Student: Which surface does this minibinder cover? The target is the probable chemoreceptor glutamine deamidase CheD from Haloplanus.

Target: MKTYGGTSASGRTRKRVGIADFAVTADGAVLATSGLGSCLGIGLRDGRAGVAGLIHVMLPTAPEDPPNVAKYADTGIDAVLDAMCAEGASPDRVRAKLVGGSAMFEFDSQDEPIGERNVAVTRATLDRLGIPVDAEDVGGNSGRSIRFHGDTGDLRIKSAGTERRI

Starting binder: RLTILSKKLYERNGDLYVVVEAQDENGDPHYLLFEIDSENDVESNSFGGSPSAQFESEEELEDFLEDNEFVEIA

The predicted pose of the binder on its target:
């Protein structure tokens, strides 16, 4: 059992996912991450196997031989999926939810905002892997934190003093 | 339409970051995290596009910095 934080209201374990990192649960833990600006939180789940993963990606496309594959959408999603399959997930049952990718407060932008690029590469990667996106809360102007429930697949989003569920 | 109030440098896993405290037109605070290439980017306000992370309270920022093991360097 992998545990990193406190217990949720339901008594389930909460595991914190840092930036450029991921976690997987096969026992219904709540996977949490915060500080989603242009970064993207990607929740993956095989509901039949009871396996879920959460990754906090920072950048869209990895360089050659990246020192940390989890930092990038294109390499990080593969890494989370592999870890989920090692816990019993089947790739053809995995479904995704996406949160983040905001583009507010551009200081020195001459290119497509990083948040938009993160979403675009994530969609392309998930499409390549055959993983449908069930729900998303992407773009916009606010920072977000999320809790992804391994037992139900609910993803709760806290932003600007409000909370919602997808 | 942000007014920058302060900038603080952090390091994490060999990468450099700046946290910008700013105030919007309504006087509301925003805390913005940027990955930067060098300390010179701070002086010139040469931040790369959108902030990687953003928060509307200092408590959320401080929890995030601690949880992710950022180390203040200036």
């Amino acid at each position: 059992m992998k545990t990193y934080g406190g217990t949720s209201a339901s008594g389930r374990t909460r595991k914190r996912v840092g930036i450029a990192d991921f976690a997987v649960t096969a026992d219904g833990a709540v996977l949490a991450t915060s500080g989603l600006g242009s970064c993207l939180g990607i929740g993956l789940r095989d509901g039949r196997a009871g396996v879920a993963g959460l990754i906090h990606v920072m950048l869209p496309t990895a360089p050659e031989d990246p020192p940390n594959v989890a930092k990038y959408a294109d390499t990080g999603i593969d890494a989370v999926l592999d870890a989920m399959c090692a816990e019993g997930a089947s790739p053809d049952r995995v479904r995704a939810k996406l949160v983040g990718g905001s583009a507010m407060f551009e200081f020195d932008s001459q290119d497509e905002p990083i948040g938009e690029r993160n979403v675009a590469v994530t969609r392309a990667t998930l499409d390549r892997l055959g993983i449908p996106v069930d729900a998303e809360d992407v773009g916009g102007n606010s920072g977000r934190s999320i809790r992804f429930h391994g037992d139900t697949g609910d993803l709760r989003i806290k932003s600007a003093g409000t909370e919602r569920r997808i | 339409r942000l007014t920058i109030l302060s900038k603080k440098l952090y390091e994490r896993n060999g990468d450099l970051y700046v946290v910008v405290e700013a105030q919007d037109e309504n006087g509301d605070p925003h805390y913005l995290l940027f990955e930067i290439d060098s300390e010179n980017d701070v002086e010139s306000n040469s931040f790369g596009g959108s902030p990687s992370a953003q928060f509307e309270s200092e408590e959320e920022l401080e929890d995030f910095l601690e949880d992710n093991e950022f180390v203040e360097i200036a």

Tutor: It lies across several target loops. One binder strand runs along the target's Gly35 to Cys39, its sheet meets Phe105 and Phe107, and a helix covers Ile19. All structures and outcomes here are computed, and none is measured.

Student: The first variant has Glu35→Asp and Pro51→Trp. Binder Glu35 forms a salt bridge with the target's Lys71, while Pro51 hydrogen-bonds through its backbone to Ser38 and rests on Phe105.

Tutor: It scores far below the starting design, and no reliable placement is predicted. Tryptophan may crowd the loop, or the shorter acid may miss Lys71; the pair cannot separate these.

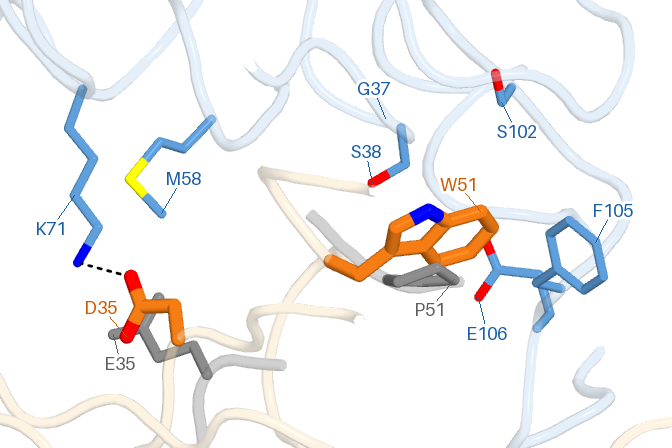
Pro51→Trp and Glu35→Asp near the target's Ser38, Lys71 and Phe105, with old side chains gray, new ones orange and target residues blue. In every panel, a dashed line is a polar contact in that particular model; a bond that most other predictions lack is treated as absent in the text.

Student: What about Arg1→Gly with Arg12→His? Arg1 has no steady partner, and Arg12 lies against the target's Ile19, hydrogen-bonding to its backbone.

Tutor: This scores above the start and becomes the current lead. His12 keeps the packing without the hydrogen bond, and binder Asn68 now also packs on Ile19. The contacts offer no clear reason for the gain.

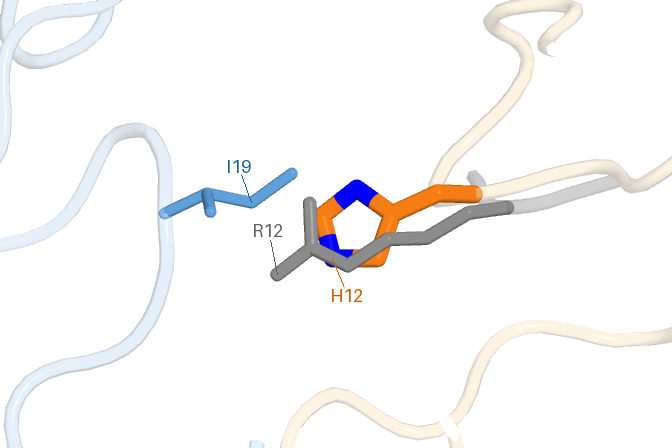
Arg12→His beside the target's Ile19.

Student: Next come Ser50→Asp and Ala53→Ser. Ser50 hydrogen-bonds to the target's Glu106, and Ala53 sits on Gly35.

Tutor: The variant scores above the current lead, so both mutations stay. Asp50 rests on the target's Ala103 and hydrogen-bonds to the Met104 backbone, while Ser53 adds a bond to the Gly35 backbone. Short polar side chains probably suit these exposed backbone groups.

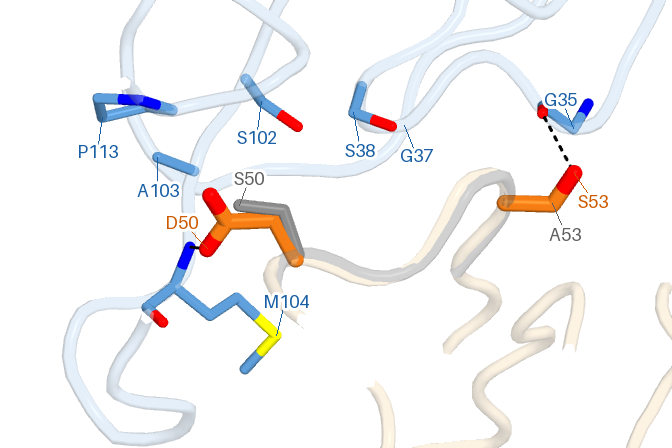
Ser50→Asp and Ala53→Ser with the target's Gly35, Ala103 and Met104.

Student: And Phe55→Tyr with Phe70→Leu? Those rings cover the target's Gly35 and Ile19, respectively.

Tutor: That pair scores far below the current lead. Tyr55 spreads onto the target's Ser34, binder Phe64 loses Ser34 and Gly35, and Leu70 hardly reaches Ile19. The added hydroxyl and smaller leucine may both disturb a close-fitting aromatic cluster.

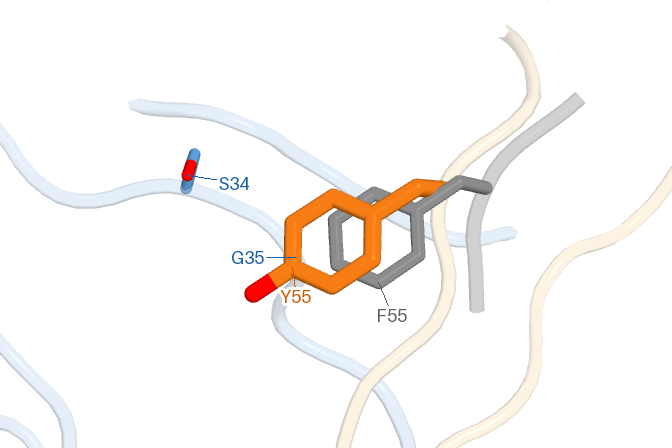
Phe55→Tyr by the target's Ser34 and Gly35.

Student: Take Tyr17→Phe and Glu35→Leu. Tyr17 only grazes the target's Ile19, Met58 and Lys71, and Glu35 has its Lys71 salt bridge.

Tutor: Together they score above the current lead and are carried forward. Both new side chains meet the target's Met58, and Leu35 also covers Leu59. Burying this hydrophobic patch seems worth more than the salt bridge, though His12 also loses its Ile19 contact.

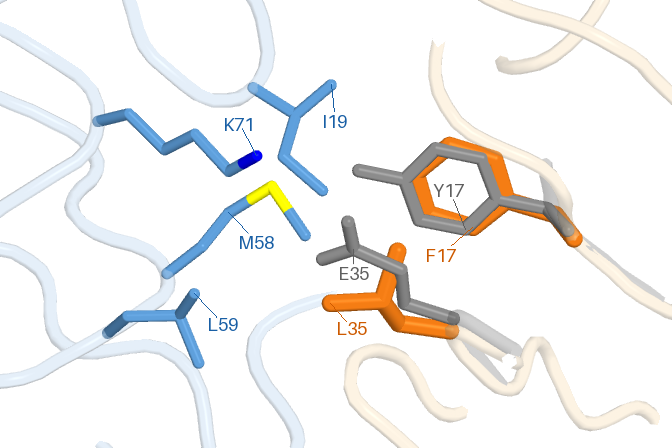
Glu35→Leu and Tyr17→Phe around the target's Met58, Leu59 and Lys71.

Student: What of Leu32→Asp and Leu35→Glu? Leu32 now lies on the target's Met104 and Phe107, and Leu35 on Met58 and Leu59.

Tutor: The result scores far below the current lead. Glu35 regains the Lys71 bridge, but Asp32 scarcely contacts Met104 or Phe107. Earlier leads tolerated Glu35, so a charge facing those greasy residues is the likelier main cost.

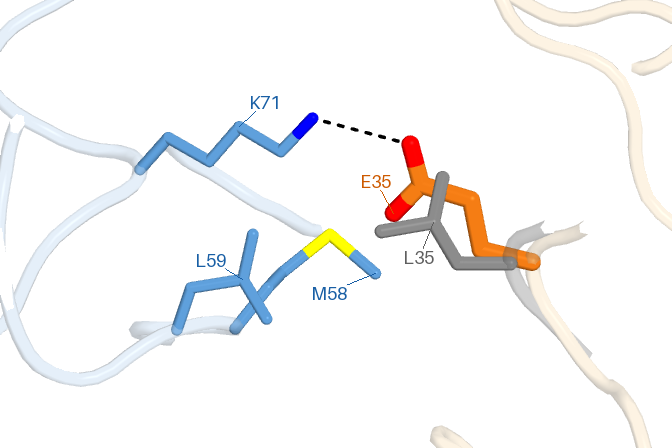
Leu35→Glu near the target's Met58, Leu59 and Lys71.

Student: Then Phe34→Ala and Phe64→Met. Binder Phe34 meets the target's Phe107, and Phe64 covers Ile19 and Ser34.

Tutor: This scores far below the current lead, and the binder shifts. Met64 reaches the target's Gly18 and Ile19, but Ala34 has no steady partner and binder Leu32 loses Met104 and Phe107. Removing the rings probably loosens support for both patches.

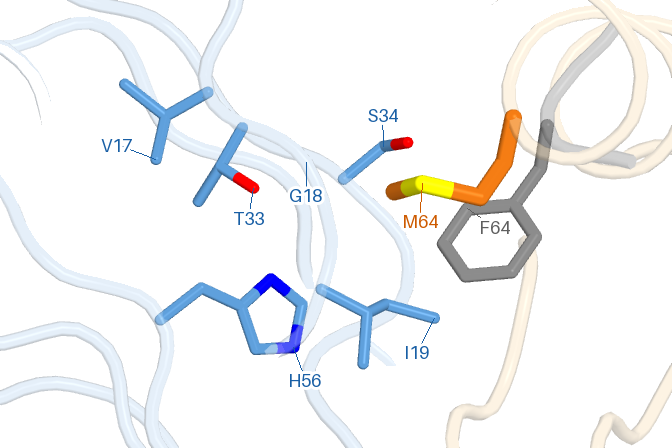
Phe64→Met beside the target's Gly18, Ile19 and Ser34.

Student: Suppose Phe34→Ala comes with Phe64→Ser, replacing the same rings over the target's Phe107, Ile19 and Ser34.

Tutor: It too scores far below the current lead. Ser64 only brushes Ile19, and binder Leu2, Leu32 and Ala34 all lose Phe107. The shared alanine is a suspect, but neither variant tests it alone.

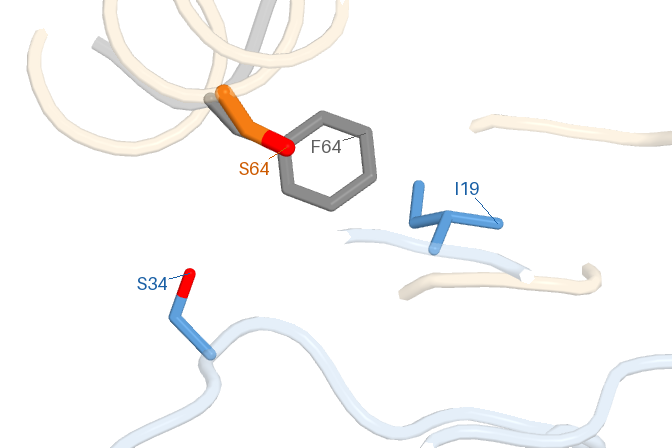
Phe64→Ser with the target's Ile19 and Ser34.

Student: How about Gln54→Leu and Glu60→Tyr? Gln54 sits among the target's Gly37, Met104 and Gly143, hydrogen-bonding to Ser102 and the Asn141 backbone. Glu60 bonds to Ser145.

Tutor: They score far below the current lead. Leu54 occupies the same pocket without either hydrogen bond, and Tyr60 bonds to the target's Lys158 instead. Leucine probably leaves the pocket's polar groups unsatisfied.

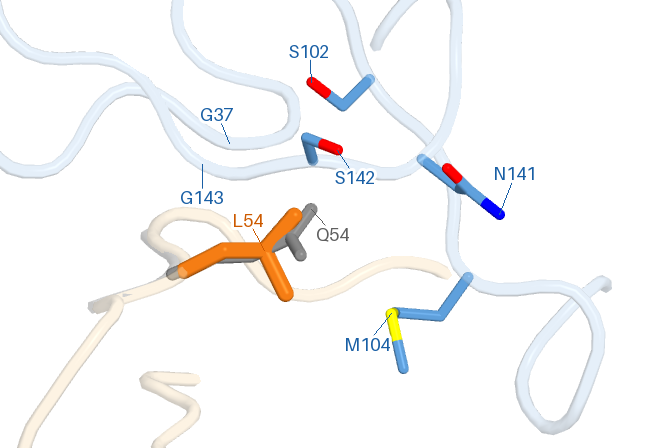
Gln54→Leu among the target's Gly37, Ser102, Met104 and Asn141.

Student: Now Ser52→Val and Glu60→Asp. Ser52 pairs its backbone with the target's Gly37, Ser38 and Cys39, and Glu60 has that Ser145 bond.

Tutor: This scores about level with the current lead, which stays. Val52 preserves the backbone pairing and touches the target's Met58, while Asp60 has no steady contact. The Ser145 bond looks dispensable, which points toward Gln54 in the previous variant.

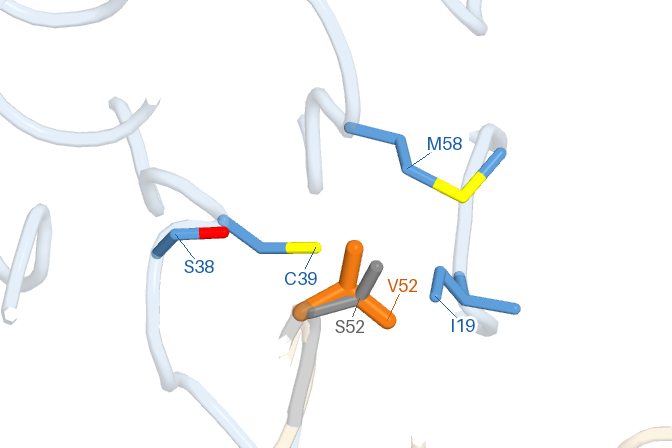
Ser52→Val by the target's Ser38, Cys39 and Met58.

Student: And Tyr10→Phe with Asp50→Ser? Tyr10 makes no steady contact, and Asp50 engages the target's Ala103 and the Met104 backbone.

Tutor: The variant scores below the current lead. Phe10 also lacks a partner, and Ser50 merely skims the target loop. Losing the backbone hydrogen bond is the likely cause, though position 10 could affect the binder's own fold.

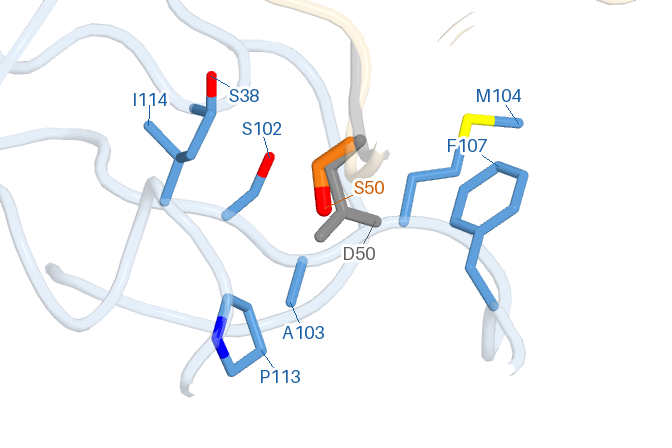
Asp50→Ser near the target's Ser102, Ala103 and Met104.

Student: Consider Asp67→Phe and Ala74→Gln. Asp67 packs against the target's Arg16 in a salt bridge, and Ala74 has no steady partner.

Tutor: This scores above the current lead and replaces it. Phe67 spreads over the target's Lys2, Tyr4, Arg16 and Gly18, with a backbone hydrogen bond to Lys2, while binder Asp63 takes over the Arg16 bridge. Gln74 stays clear of the target, so the broader coverage with charge pairing preserved probably explains the gain.

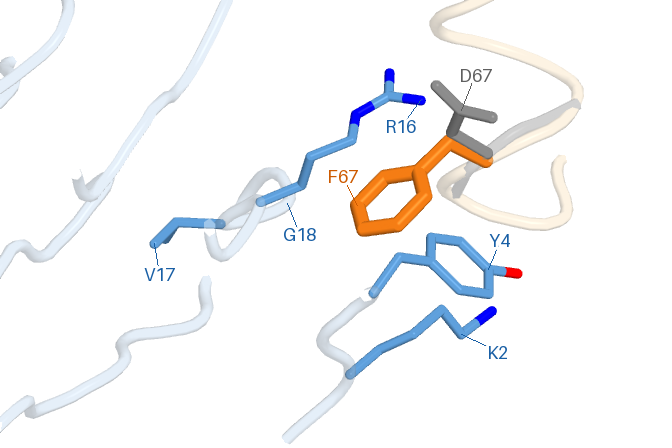
Asp67→Phe with the target's Lys2, Tyr4, Arg16 and Gly18.

Student: What happens with Leu32→Met and Phe64→Lys? Leu32 rests on the target's Met104 and Phe107, and Phe64 on Ile19 and Ser34.

Tutor: They score below the current lead. Met32 keeps both partners, whereas Lys64 bonds to the Ser34 backbone and gives up Ile19. Binder Ser53 also loses the target's Gly35. A hydrogen bond seems a poor exchange for the ring's packing.

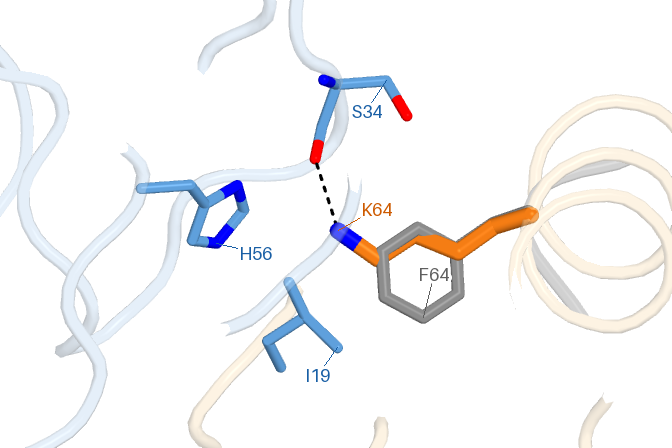
Phe64→Lys beside the target's Ile19 and Ser34.

Student: Next are Glu56→Phe and Phe64→Gln. Glu56 touches the target's Ser159 and bonds to the Ala160 backbone, and Phe64 covers Ile19 and Ser34.

Tutor: This scores far below the current lead, with the binder displaced. Phe56 lands on the target's Ser34 and Gly35, while Gln64 touches Ile19 and bonds to Ser34. A ring at 56 apparently cannot stand in for one at 64, and the lost Ala160 bond may also count.

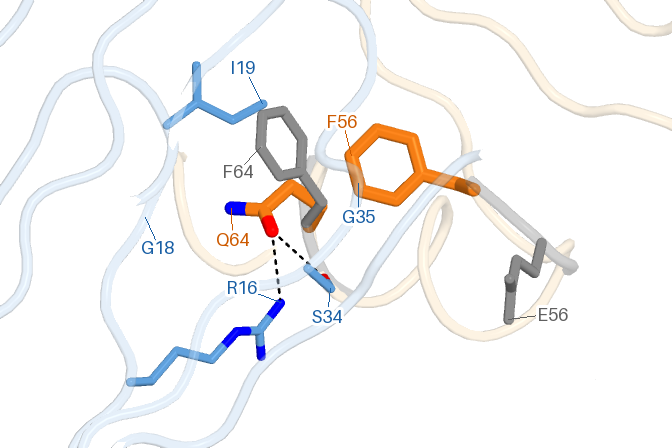
Glu56→Phe and Phe64→Gln near the target's Ile19, Ser34 and Gly35, with the old binder laid onto the new pose.

Student: What about Asp50→Tyr and Asp63→Glu? Asp50 holds the target's Ala103 and Met104 but lies near the like-charged Asp108. Asp63 pairs with Arg16.

Tutor: The pair scores below the current lead. Tyr50 packs against the target's Phe105 and Pro113, and Glu63 hardly meets Arg16. Removing the repulsion seemingly does not repay the lost backbone bond and salt bridge.

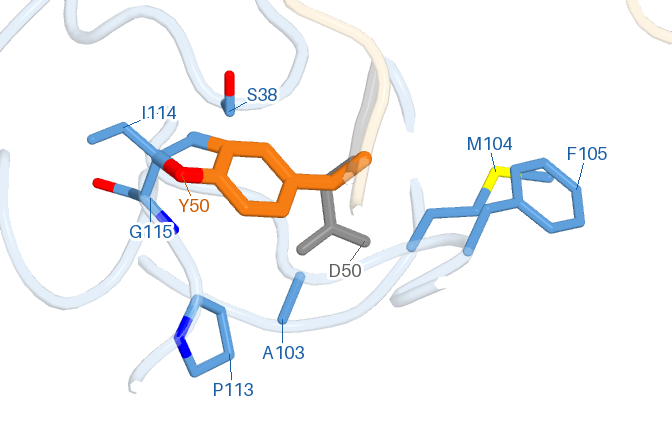
Asp50→Tyr among the target's Ala103, Met104, Phe105 and Pro113.

Student: And Asp50→Ile with Ser52→His? Asp50 has those same neighbors, and Ser52 pairs with the target's backbone from Gly37 to Cys39.

Tutor: Again, the variant scores below the current lead. Ile50 only grazes the target's Ser38 and Ile114. His52 adds hydrogen bonds to Ser38 but loses the Gly37 pairing, and binder Pro51 slips off Met104. Histidine may crowd the strand, and isoleucine cannot supply aspartate's hydrogen bond.

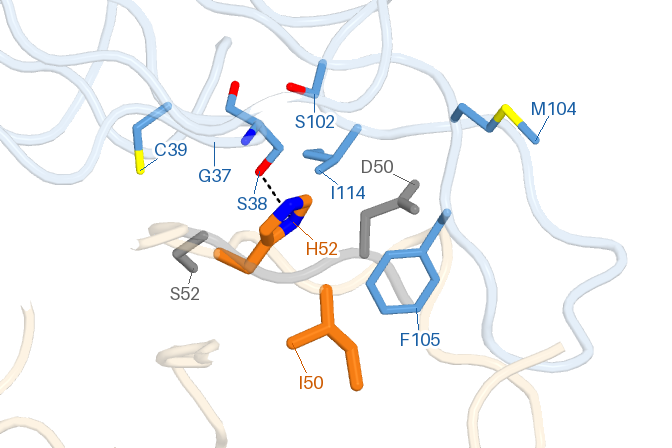
Ser52→His and Asp50→Ile around the target's Gly37, Ser38, Cys39 and Ile114.

Student: Take Leu33→Arg and Asn45→Thr. The old residues barely reach the target, Leu33 at Ile19 and Asn45 at Phe107.

Tutor: This scores below the current lead. Arg33 packs against Ile19, Thr45 has no steady partner, and small contacts come and go elsewhere. These changes do not clearly explain the drop.

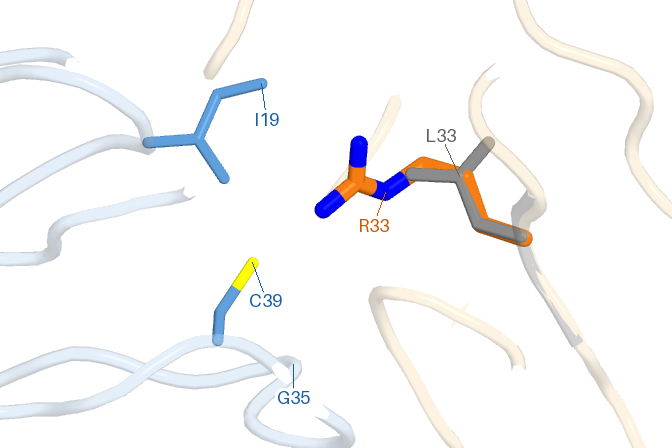
Leu33→Arg near the target's Ile19, Gly35 and Cys39.

Student: How do Leu2→Arg and Leu35→Tyr fare? Leu2 lies on the target's Glu106 and Phe107, and Leu35 on Met58 and Leu59.

Tutor: They score below the current lead. Arg2 touches the target's Met104 and forms a salt bridge with Glu106, but leaves Phe107. Tyr35 keeps both partners. Uncovering Phe107 may be the cost, though tyrosine's bulk could contribute.

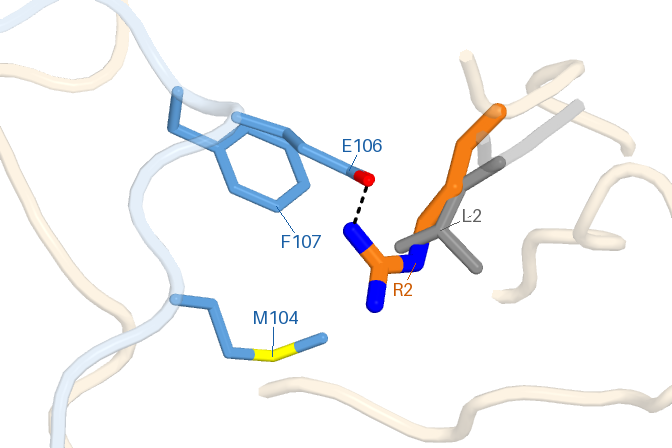
Leu2→Arg with the target's Met104, Glu106 and Phe107.

Student: Which design comes out best overall?

Tutor: The one carrying Arg1→Gly, Arg12→His, Tyr17→Phe, Glu35→Leu, Ser50→Asp, Ala53→Ser, Asp67→Phe and Ala74→Gln. It scores far above the start, with a confidently predicted interface.

Final binder: GLTILSKKLYEHNGDLFVVVEAQDENGDPHYLLFLIDSENDVESNSFGGDPSSQFESEEELEDFLEFNEFVEIQ

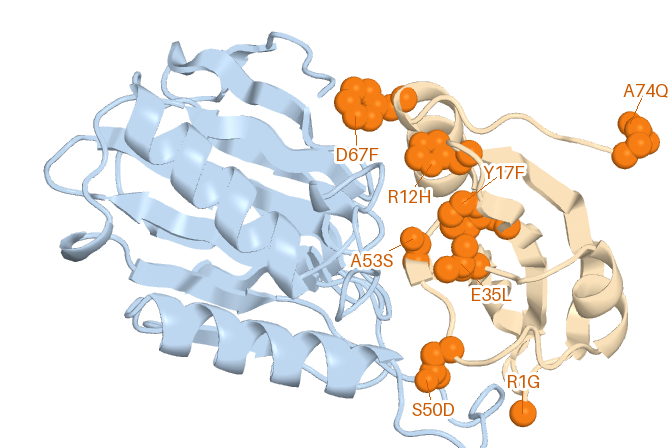
The final complex, with the target pale blue, the binder pale orange and side chains that differ from the start as orange spheres.

Student: So what does this target want from a binder?

Tutor: The predictions favor a polar center with hydrophobic patches around it, though paired mutations leave individual credit uncertain. In the center, binder Pro51 and Ser52 pair with the target's backbone along Gly37 to Cys39, and valine also fits at 52. Short polar residues, Asp50 and Ser53, bond to the backbone of the target's Met104 and Gly35, while Gln54 reaches Ser102 and Asn141.

Around them, the predictions favor binder Leu2, Leu32, Phe34 and Phe47 against the target's Phe107, and Phe17 and Leu35 against Met58. Binder Phe55, Phe64 and Phe70 cover the target's Ile19, Ser34 and Gly35, and Phe67 extends that cover to Lys2 and Tyr4. Binder Asp15 and Asp63 supply salt bridges to the target's Lys71 and Arg16.

The predictions argue against shrinking those aromatic residues, putting bulky rings at 51 or 52, or replacing the hydrogen-bonding side chains at 50 and 54 with hydrophobic ones. They also disfavor giving up hydrophobic packing for a new charge pair or hydrogen bond.